The starting design is an 85-residue minibinder that sits edge-on against a ubiquitin-like domain-containing protein from the Closterium peracerosum-strigosum-littorale complex. All structures here are models, and every verdict on binding is a prediction drawn from the modeled interface, not a measurement.

Target: MYIRAKRRVTTYFVYCEPSHKVLQVKHNLEVLCGQPPSDMRLILLHTNALLDDNRTLAEQRVENDAVVALTYRLSDDNEWEPVCIEKPDDGAVDMDHMG

Starting binder: QKLKDLDIEITEKPYEGGRYILEIRFGNGYTIKQLMKEPPKEFINFIKNLSEENKKKIFELFDNPDDEGIELYPKFIEEFEEAQQ

The binder's third strand pairs with a target strand, Thr31 and Lys33 making backbone hydrogen bonds to target Val9, Thr11 and Phe13. On one side, binder Tyr15, Ile21 and Leu35 rest against the target helix carrying Val31 and Leu32. Binder Ile32, Gln34 and Leu72 gather around target Phe13, while binder Asn28, Tyr30 and Phe59 meet target Pro88. Each mutant is built on the best design so far, the incumbent.

## Mutant 1

Consider N28L + K33F + P65H. Relative to the starting design, predicted affinity is sharply lowered, and the model cannot place the binder reliably. Originally, the binder's loop residues Asn28 and Pro65 touch target Pro88 and Arg4, and Lys33 hydrogen-bonds to the backbone of target Leu32. A phenylalanine side chain cannot make that bond, but the three changes can't be judged separately.

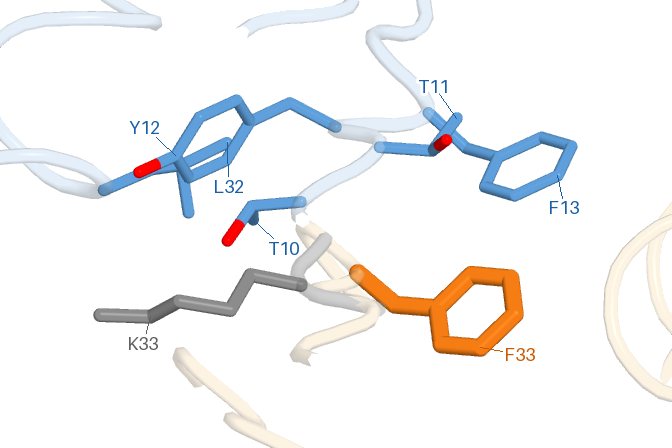
K33F beside target Thr10, Thr11, Tyr12, Phe13 and Leu32, with the old side chain gray, the new one orange and the target blue. Each close-up shows one of several predicted models, with close polar atoms joined by dashes; some don't hold up in repeat predictions, and the text doesn't count them.

## Mutant 2

On this prediction, Y30Q + I32L + P65I would make binding weaker. Again there is no trustworthy pose. Glutamine removes the binder ring that lies against target Val9 and Pro88, and leucine reshapes a strand residue touching target Phe13. Either could matter, as could replacing the rigid loop proline.

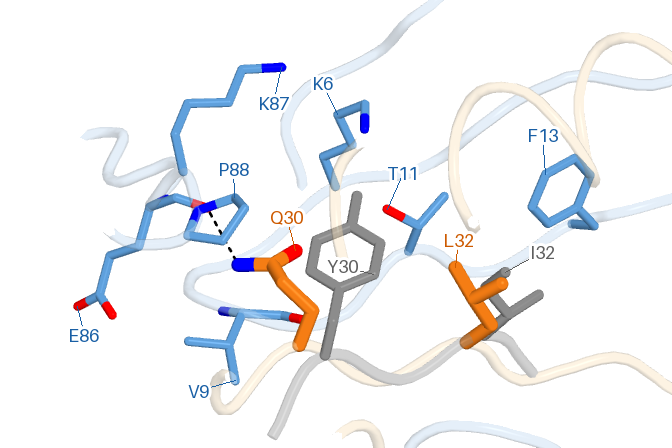
Y30Q and I32L near target Val9, Thr11, Phe13 and Pro88.

## Mutant 3

If I had to sum up the forecast for K33E + F62Y in a word, it'd be worse, and by a lot. The placement is too uncertain to read new contacts from. Glutamate reverses the charge at binder position 33 and cannot donate lysine's hydrogen bond to target Leu32, a plausible cost. The other change adds a hydroxyl to a helix residue that only grazes target Lys6.

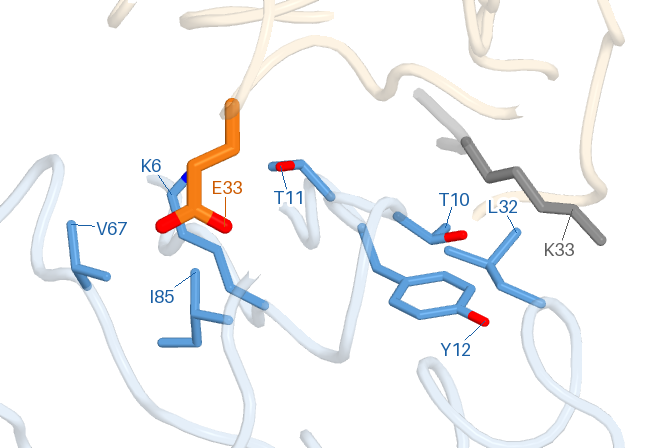
K33E laid onto the earlier design's pose, near target Thr10, Thr11, Tyr12 and Leu32.

## Mutant 4

Take Y30F + I32V + Q34I. Against the starting design, predicted affinity is raised. All three lie in the binder's pairing strand. Phe30 stays against target Pro88 but gives up the hydrogen bond to Thr11 and the contact with Val9. Binder Val32 and Ile34 both still touch target Phe13. Beta-branched, nonpolar residues suit a strand beside an aromatic ring, which may explain the gain, though no single change can claim it. This becomes the incumbent.

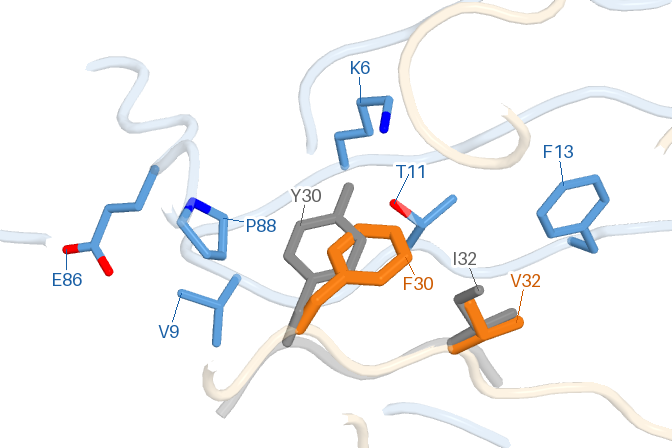
Y30F and I32V with target Val9, Thr11, Phe13 and Pro88.

## Mutant 5

On this prediction, F30Y + F59K would leave binding about the same. Binder Tyr30 recovers the hydrogen bond to target Thr11, while Lys59, in the third helix, lets go of target Pro88. The binder shifts, its Ile77 reaching target Phe13 as contacts from its Phe62, Pro65 and Tyr73 disappear. Gains and losses may simply cancel, and the incumbent stays.

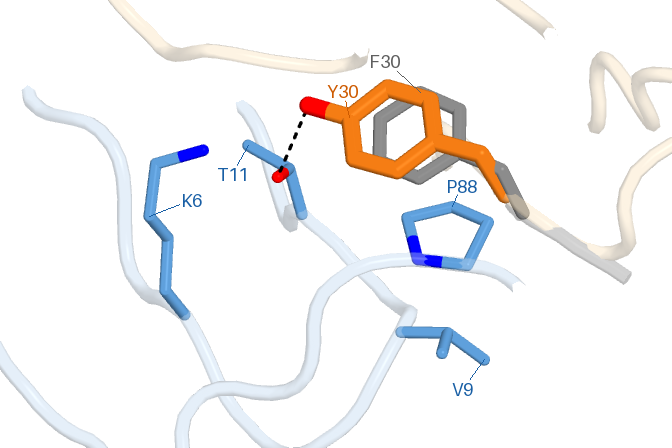
F30Y with target Lys6, Val9, Thr11 and Pro88.

## Mutant 6

In a word, the prediction for Y15V + K33T is worse. Binder Val15, on the first strand, still reaches target Val31. Thr33 preserves the strand pairing and touches target Tyr12 and Leu32, but loses the Thr10 contact and the hydrogen bond to Leu32. Threonine is probably too short for lysine's job, although the smaller residue at 15 may contribute. A new hydrogen bond from binder Arg19 to target Asn28 doesn't rescue the mutant.

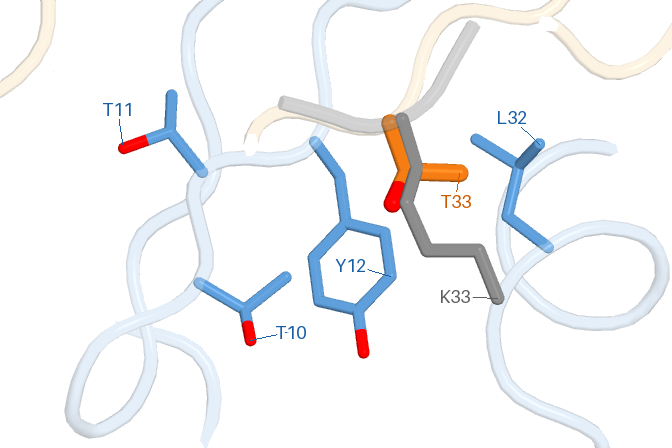
K33T beside target Thr10, Thr11, Tyr12 and Leu32.

## Mutant 7

Consider N28F + K33Y + P65Y. Compared with the incumbent, modeled affinity is lowered. Binder Phe28 keeps the contact with target Pro88, and Tyr65 only brushes target Arg4. Binder Tyr33 covers target Thr10, Tyr12 and Leu32 with the strand pairing intact, yet the hydrogen bond to Leu32 is missing again. That suggests bulk is no substitute for it, with the caveat that two other residues differ.

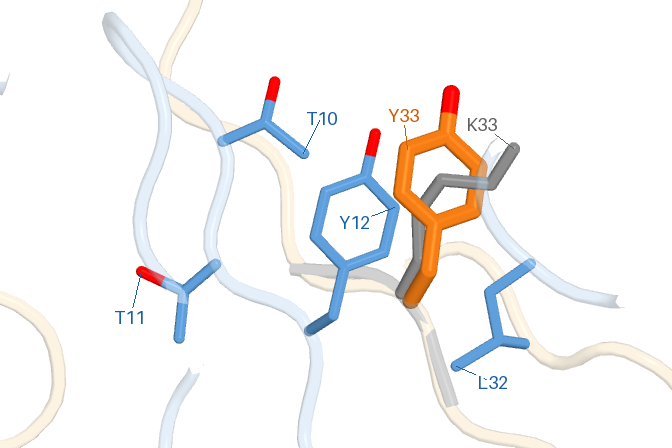
K33Y beside target Thr10, Thr11, Tyr12 and Leu32.

## Mutant 8

On this prediction, F26R would make binding stronger. Phe26, on the binder's second strand, has no persistent contact with the target, and arginine only just reaches target Pro88. The larger difference is nearby: binder Phe30 now nestles against target Val9, Glu86 and Lys87 as well as Pro88, while binder Asn28 and Pro65 lose their contacts. My inference is that arginine helps this stretch of the target, which has several acidic residues, settle around Phe30. Arg26 is carried forward.

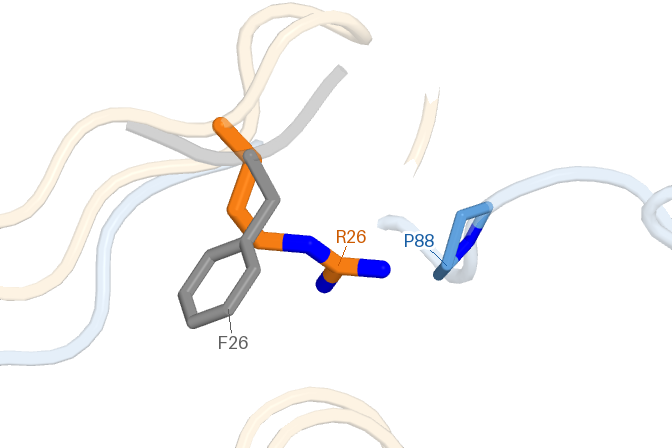
F26R near target Pro88.

## Mutant 9

Summed up in a word, R26M + L61F is predicted to be worse. In the binder's third helix, Phe61 skims target Arg4 just as leucine does. Binder Met26 makes no lasting contact, and Phe30 loses target Glu86 and Lys87. Methionine is long and flexible but uncharged, so this fits the idea that arginine's charged tip matters.

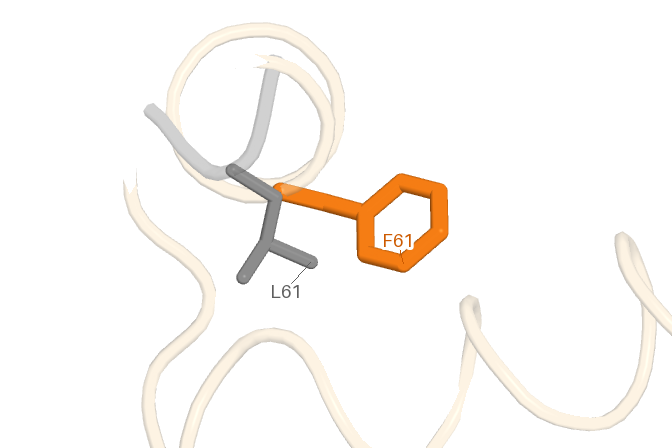
L61F, with no target residue close enough to be drawn.

## Mutant 10

Now consider K4R + R26L. Relative to the incumbent, expected affinity is lowered. Binder position 4, in the first helix, stays clear of the target with either side chain. With leucine at 26, binder Phe30 again loses target Glu86 and Lys87, and binder Asp63 comes off target Pro88. Removing Arg26 looks like the likelier cause.

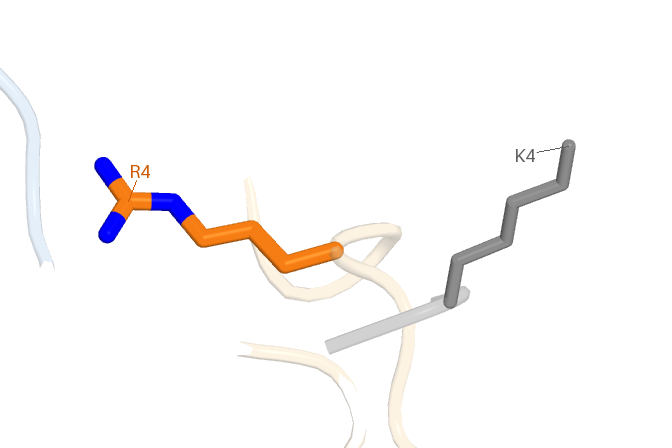
K4R with the old binder laid onto the new pose and no target residue near enough to draw.

## Mutant 11

On this prediction, R26Y + V32G + F76Y would make binding much weaker. Binder Tyr26 doesn't engage the target. Binder Val32 and Phe76, the latter in the fourth helix, both touch target Phe13 in the incumbent, and neither replacement does. Gly32 merely grazes target Thr11, and binder Leu35 loses target Asn28 and Leu32. Stripping the cover from Phe13 is probably costly, and glycine also tends to destabilize a strand.

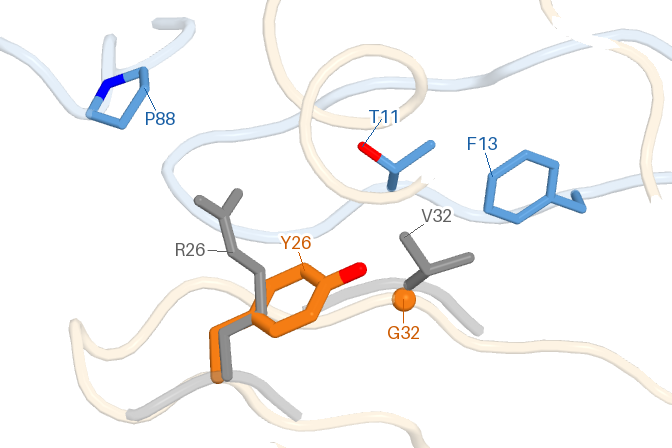
V32G and R26Y with target Thr11, Phe13 and Pro88.

## Mutant 12

My one-word summary of the prediction for Y15W + I21A + N64Q is worse. Binder Trp15 still meets target Val31. Ile21, on the binder's second strand, fills space against target Val31 and Leu32, whereas alanine hardly reaches Leu32. Binder Gln64 drops the faint loop contacts with target Arg4 and Lys87. The pose moves, and binder Phe62 loses target Lys6 and Phe13. A gap against the target helix is one reasonable explanation.

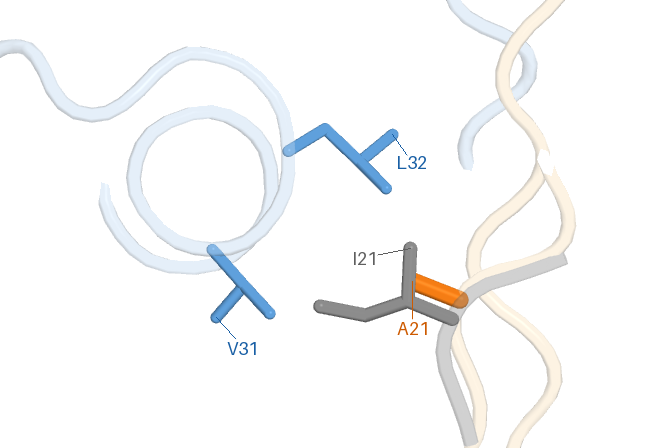
I21A facing target Val31 and Leu32.

## Mutant 13

Take F30Y + I34E. Against the incumbent, computed affinity is greatly lowered. Binder Tyr30 hydrogen-bonds to target Thr11 and keeps Pro88, but loses Val9, Glu86 and Lys87. Binder Glu34 still touches target Phe13 and adds a hydrogen bond to target Tyr15, while the pose shifts and binder Leu35 loses target Asn28 and Leu32.

Tyrosine at 30 is tolerated in mutant 5, so I suspect the charge placed beside Phe13. However, that comparison predates Arg26, and Phe30 now has more contacts to lose.

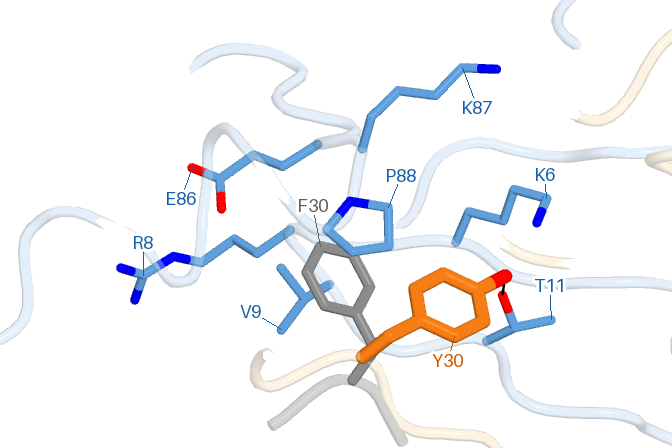
F30Y among target Val9, Thr11, Glu86, Lys87 and Pro88.

## Mutant 14

On this prediction, K33I would make binding far weaker. Binder Ile33 retains the backbone pairing with target Thr11 and Phe13 and the contacts with Thr10, Tyr12 and Leu32. What goes is the hydrogen bond to the Leu32 backbone, and the binder shifts. As a lone change, this is the cleanest evidence for Lys33. Its long chain probably supplies packing while its amine ties the binder to the target helix, a combination none of the replacements reproduces.

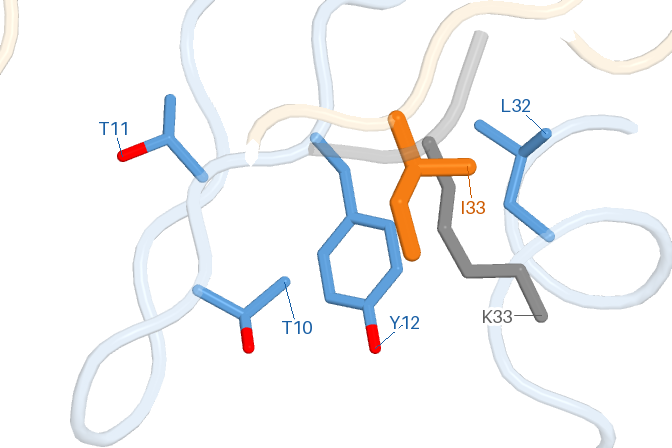
K33I beside target Thr10, Thr11, Tyr12 and Leu32.

## Mutant 15

If I had to give the forecast for D67S + E68K one word, it'd be better. In this binder loop, Asp67 starts out just touching target Asp65, and Glu68 makes no stable contact. Ser67 hydrogen-bonds to target Arg4 through both backbone and side chain, and Lys68 lightly touches target Asp65. Binder Gly69 gains a backbone hydrogen bond to that aspartate, and binder Leu61 and Pro65 meet target Arg4 and Val67. Removing two negative charges near an acidic residue plausibly lets the loop approach. Both changes are kept.

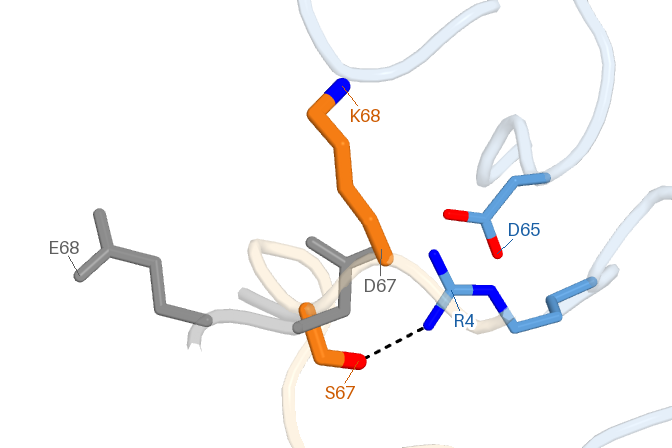
D67S and E68K with target Arg4 and Asp65.

## Mutant 16

Consider Q1S + P14K + D63F. Relative to the incumbent, predicted affinity is raised. Binder positions 1 and 14 make no sustained target contact before or after. Phe63, in the third helix, takes over aspartate's contact with target Pro88, and an aromatic ring is a natural partner for proline. Binder Arg26 now forms a salt bridge with target Asp90. Binder Asn64 trades target Arg4 for Lys87, and binder Pro65 trades target Val67 for Lys6. D63F is the likeliest contributor, though it isn't tested alone. All three carry forward.

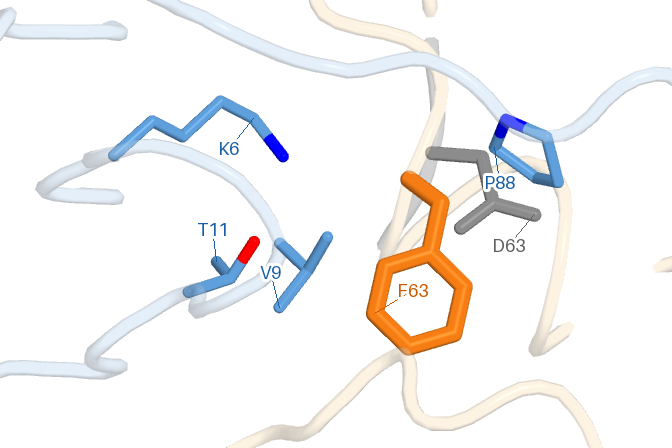
D63F with target Lys6, Val9, Thr11 and Pro88.

## Mutant 17

On this prediction, D7R + F62L + E71S would make binding weaker. Binder loop positions 7 and 71 stay off the target either way. Leu62 keeps phenylalanine's contact with target Phe13 and its backbone hydrogen bond to Lys6, but loses the one to Thr11, and binder Asn64 leaves target Lys87. The smaller side chain may seat the helix less well, though the charge changes could also play a part.

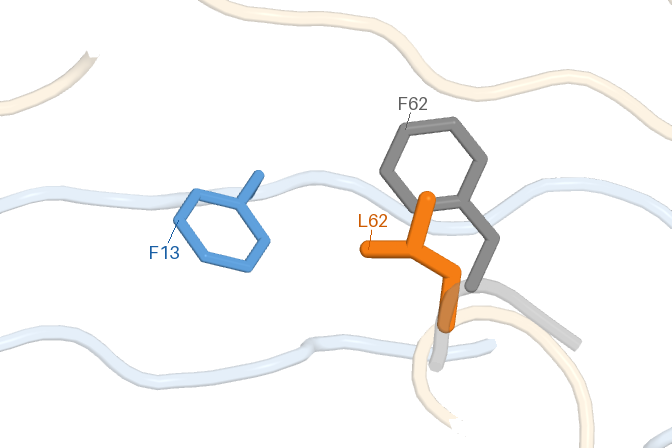
F62L next to target Phe13.

## The best design and what the target favors

Mutant 16 is the overall best, with a confidently modeled interface and predicted binding far stronger than the starting design's. It carries Q1S + P14K + F26R + Y30F + I32V + Q34I + D63F + D67S + E68K.

Final binder: SKLKDLDIEITEKKYEGGRYILEIRRGNGFTVKILMKEPPKEFINFIKNLSEENKKKIFELFFNPDSKGIELYPKFIEEFEEAQQ

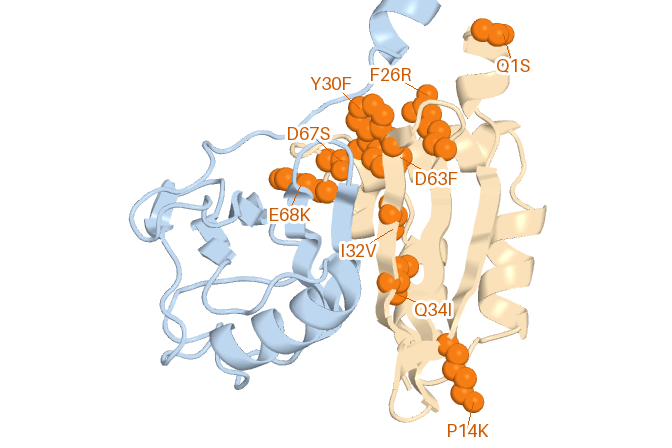
The whole final complex, with the target pale blue, the binder pale orange and side chains that differ from the start as orange spheres.

The predictions favor a binder that pairs its strand with target Val9, Thr11 and Phe13 through positions 31 and 33, with lysine at 33 to reach the backbone of target Leu32. They favor nonpolar cover for target Phe13, from binder Ile34, Leu61, Phe62, Phe76 and Phe80, with valine at 32 in the same strand as Ile34. Against target Val31 and Leu32, the favored designs keep substantial hydrophobic side chains at binder positions 15, 21 and 35.

Around target Pro88, the preferred arrangement is phenylalanine at binder positions 30 and 63, with Arg26 reaching target Asp90. Near target Arg4 and Asp65, it is a binder loop with a small hydrogen-bonding residue at 67 and no acid at 67 or 68.

Above all, the predictions argue against replacing the binder's Lys33 or Arg26. On less direct evidence, since these changes come in combinations, they also discourage glycine at 32, alanine at 21, a negative charge at 34, tyrosine at 76 and a smaller side chain at 62.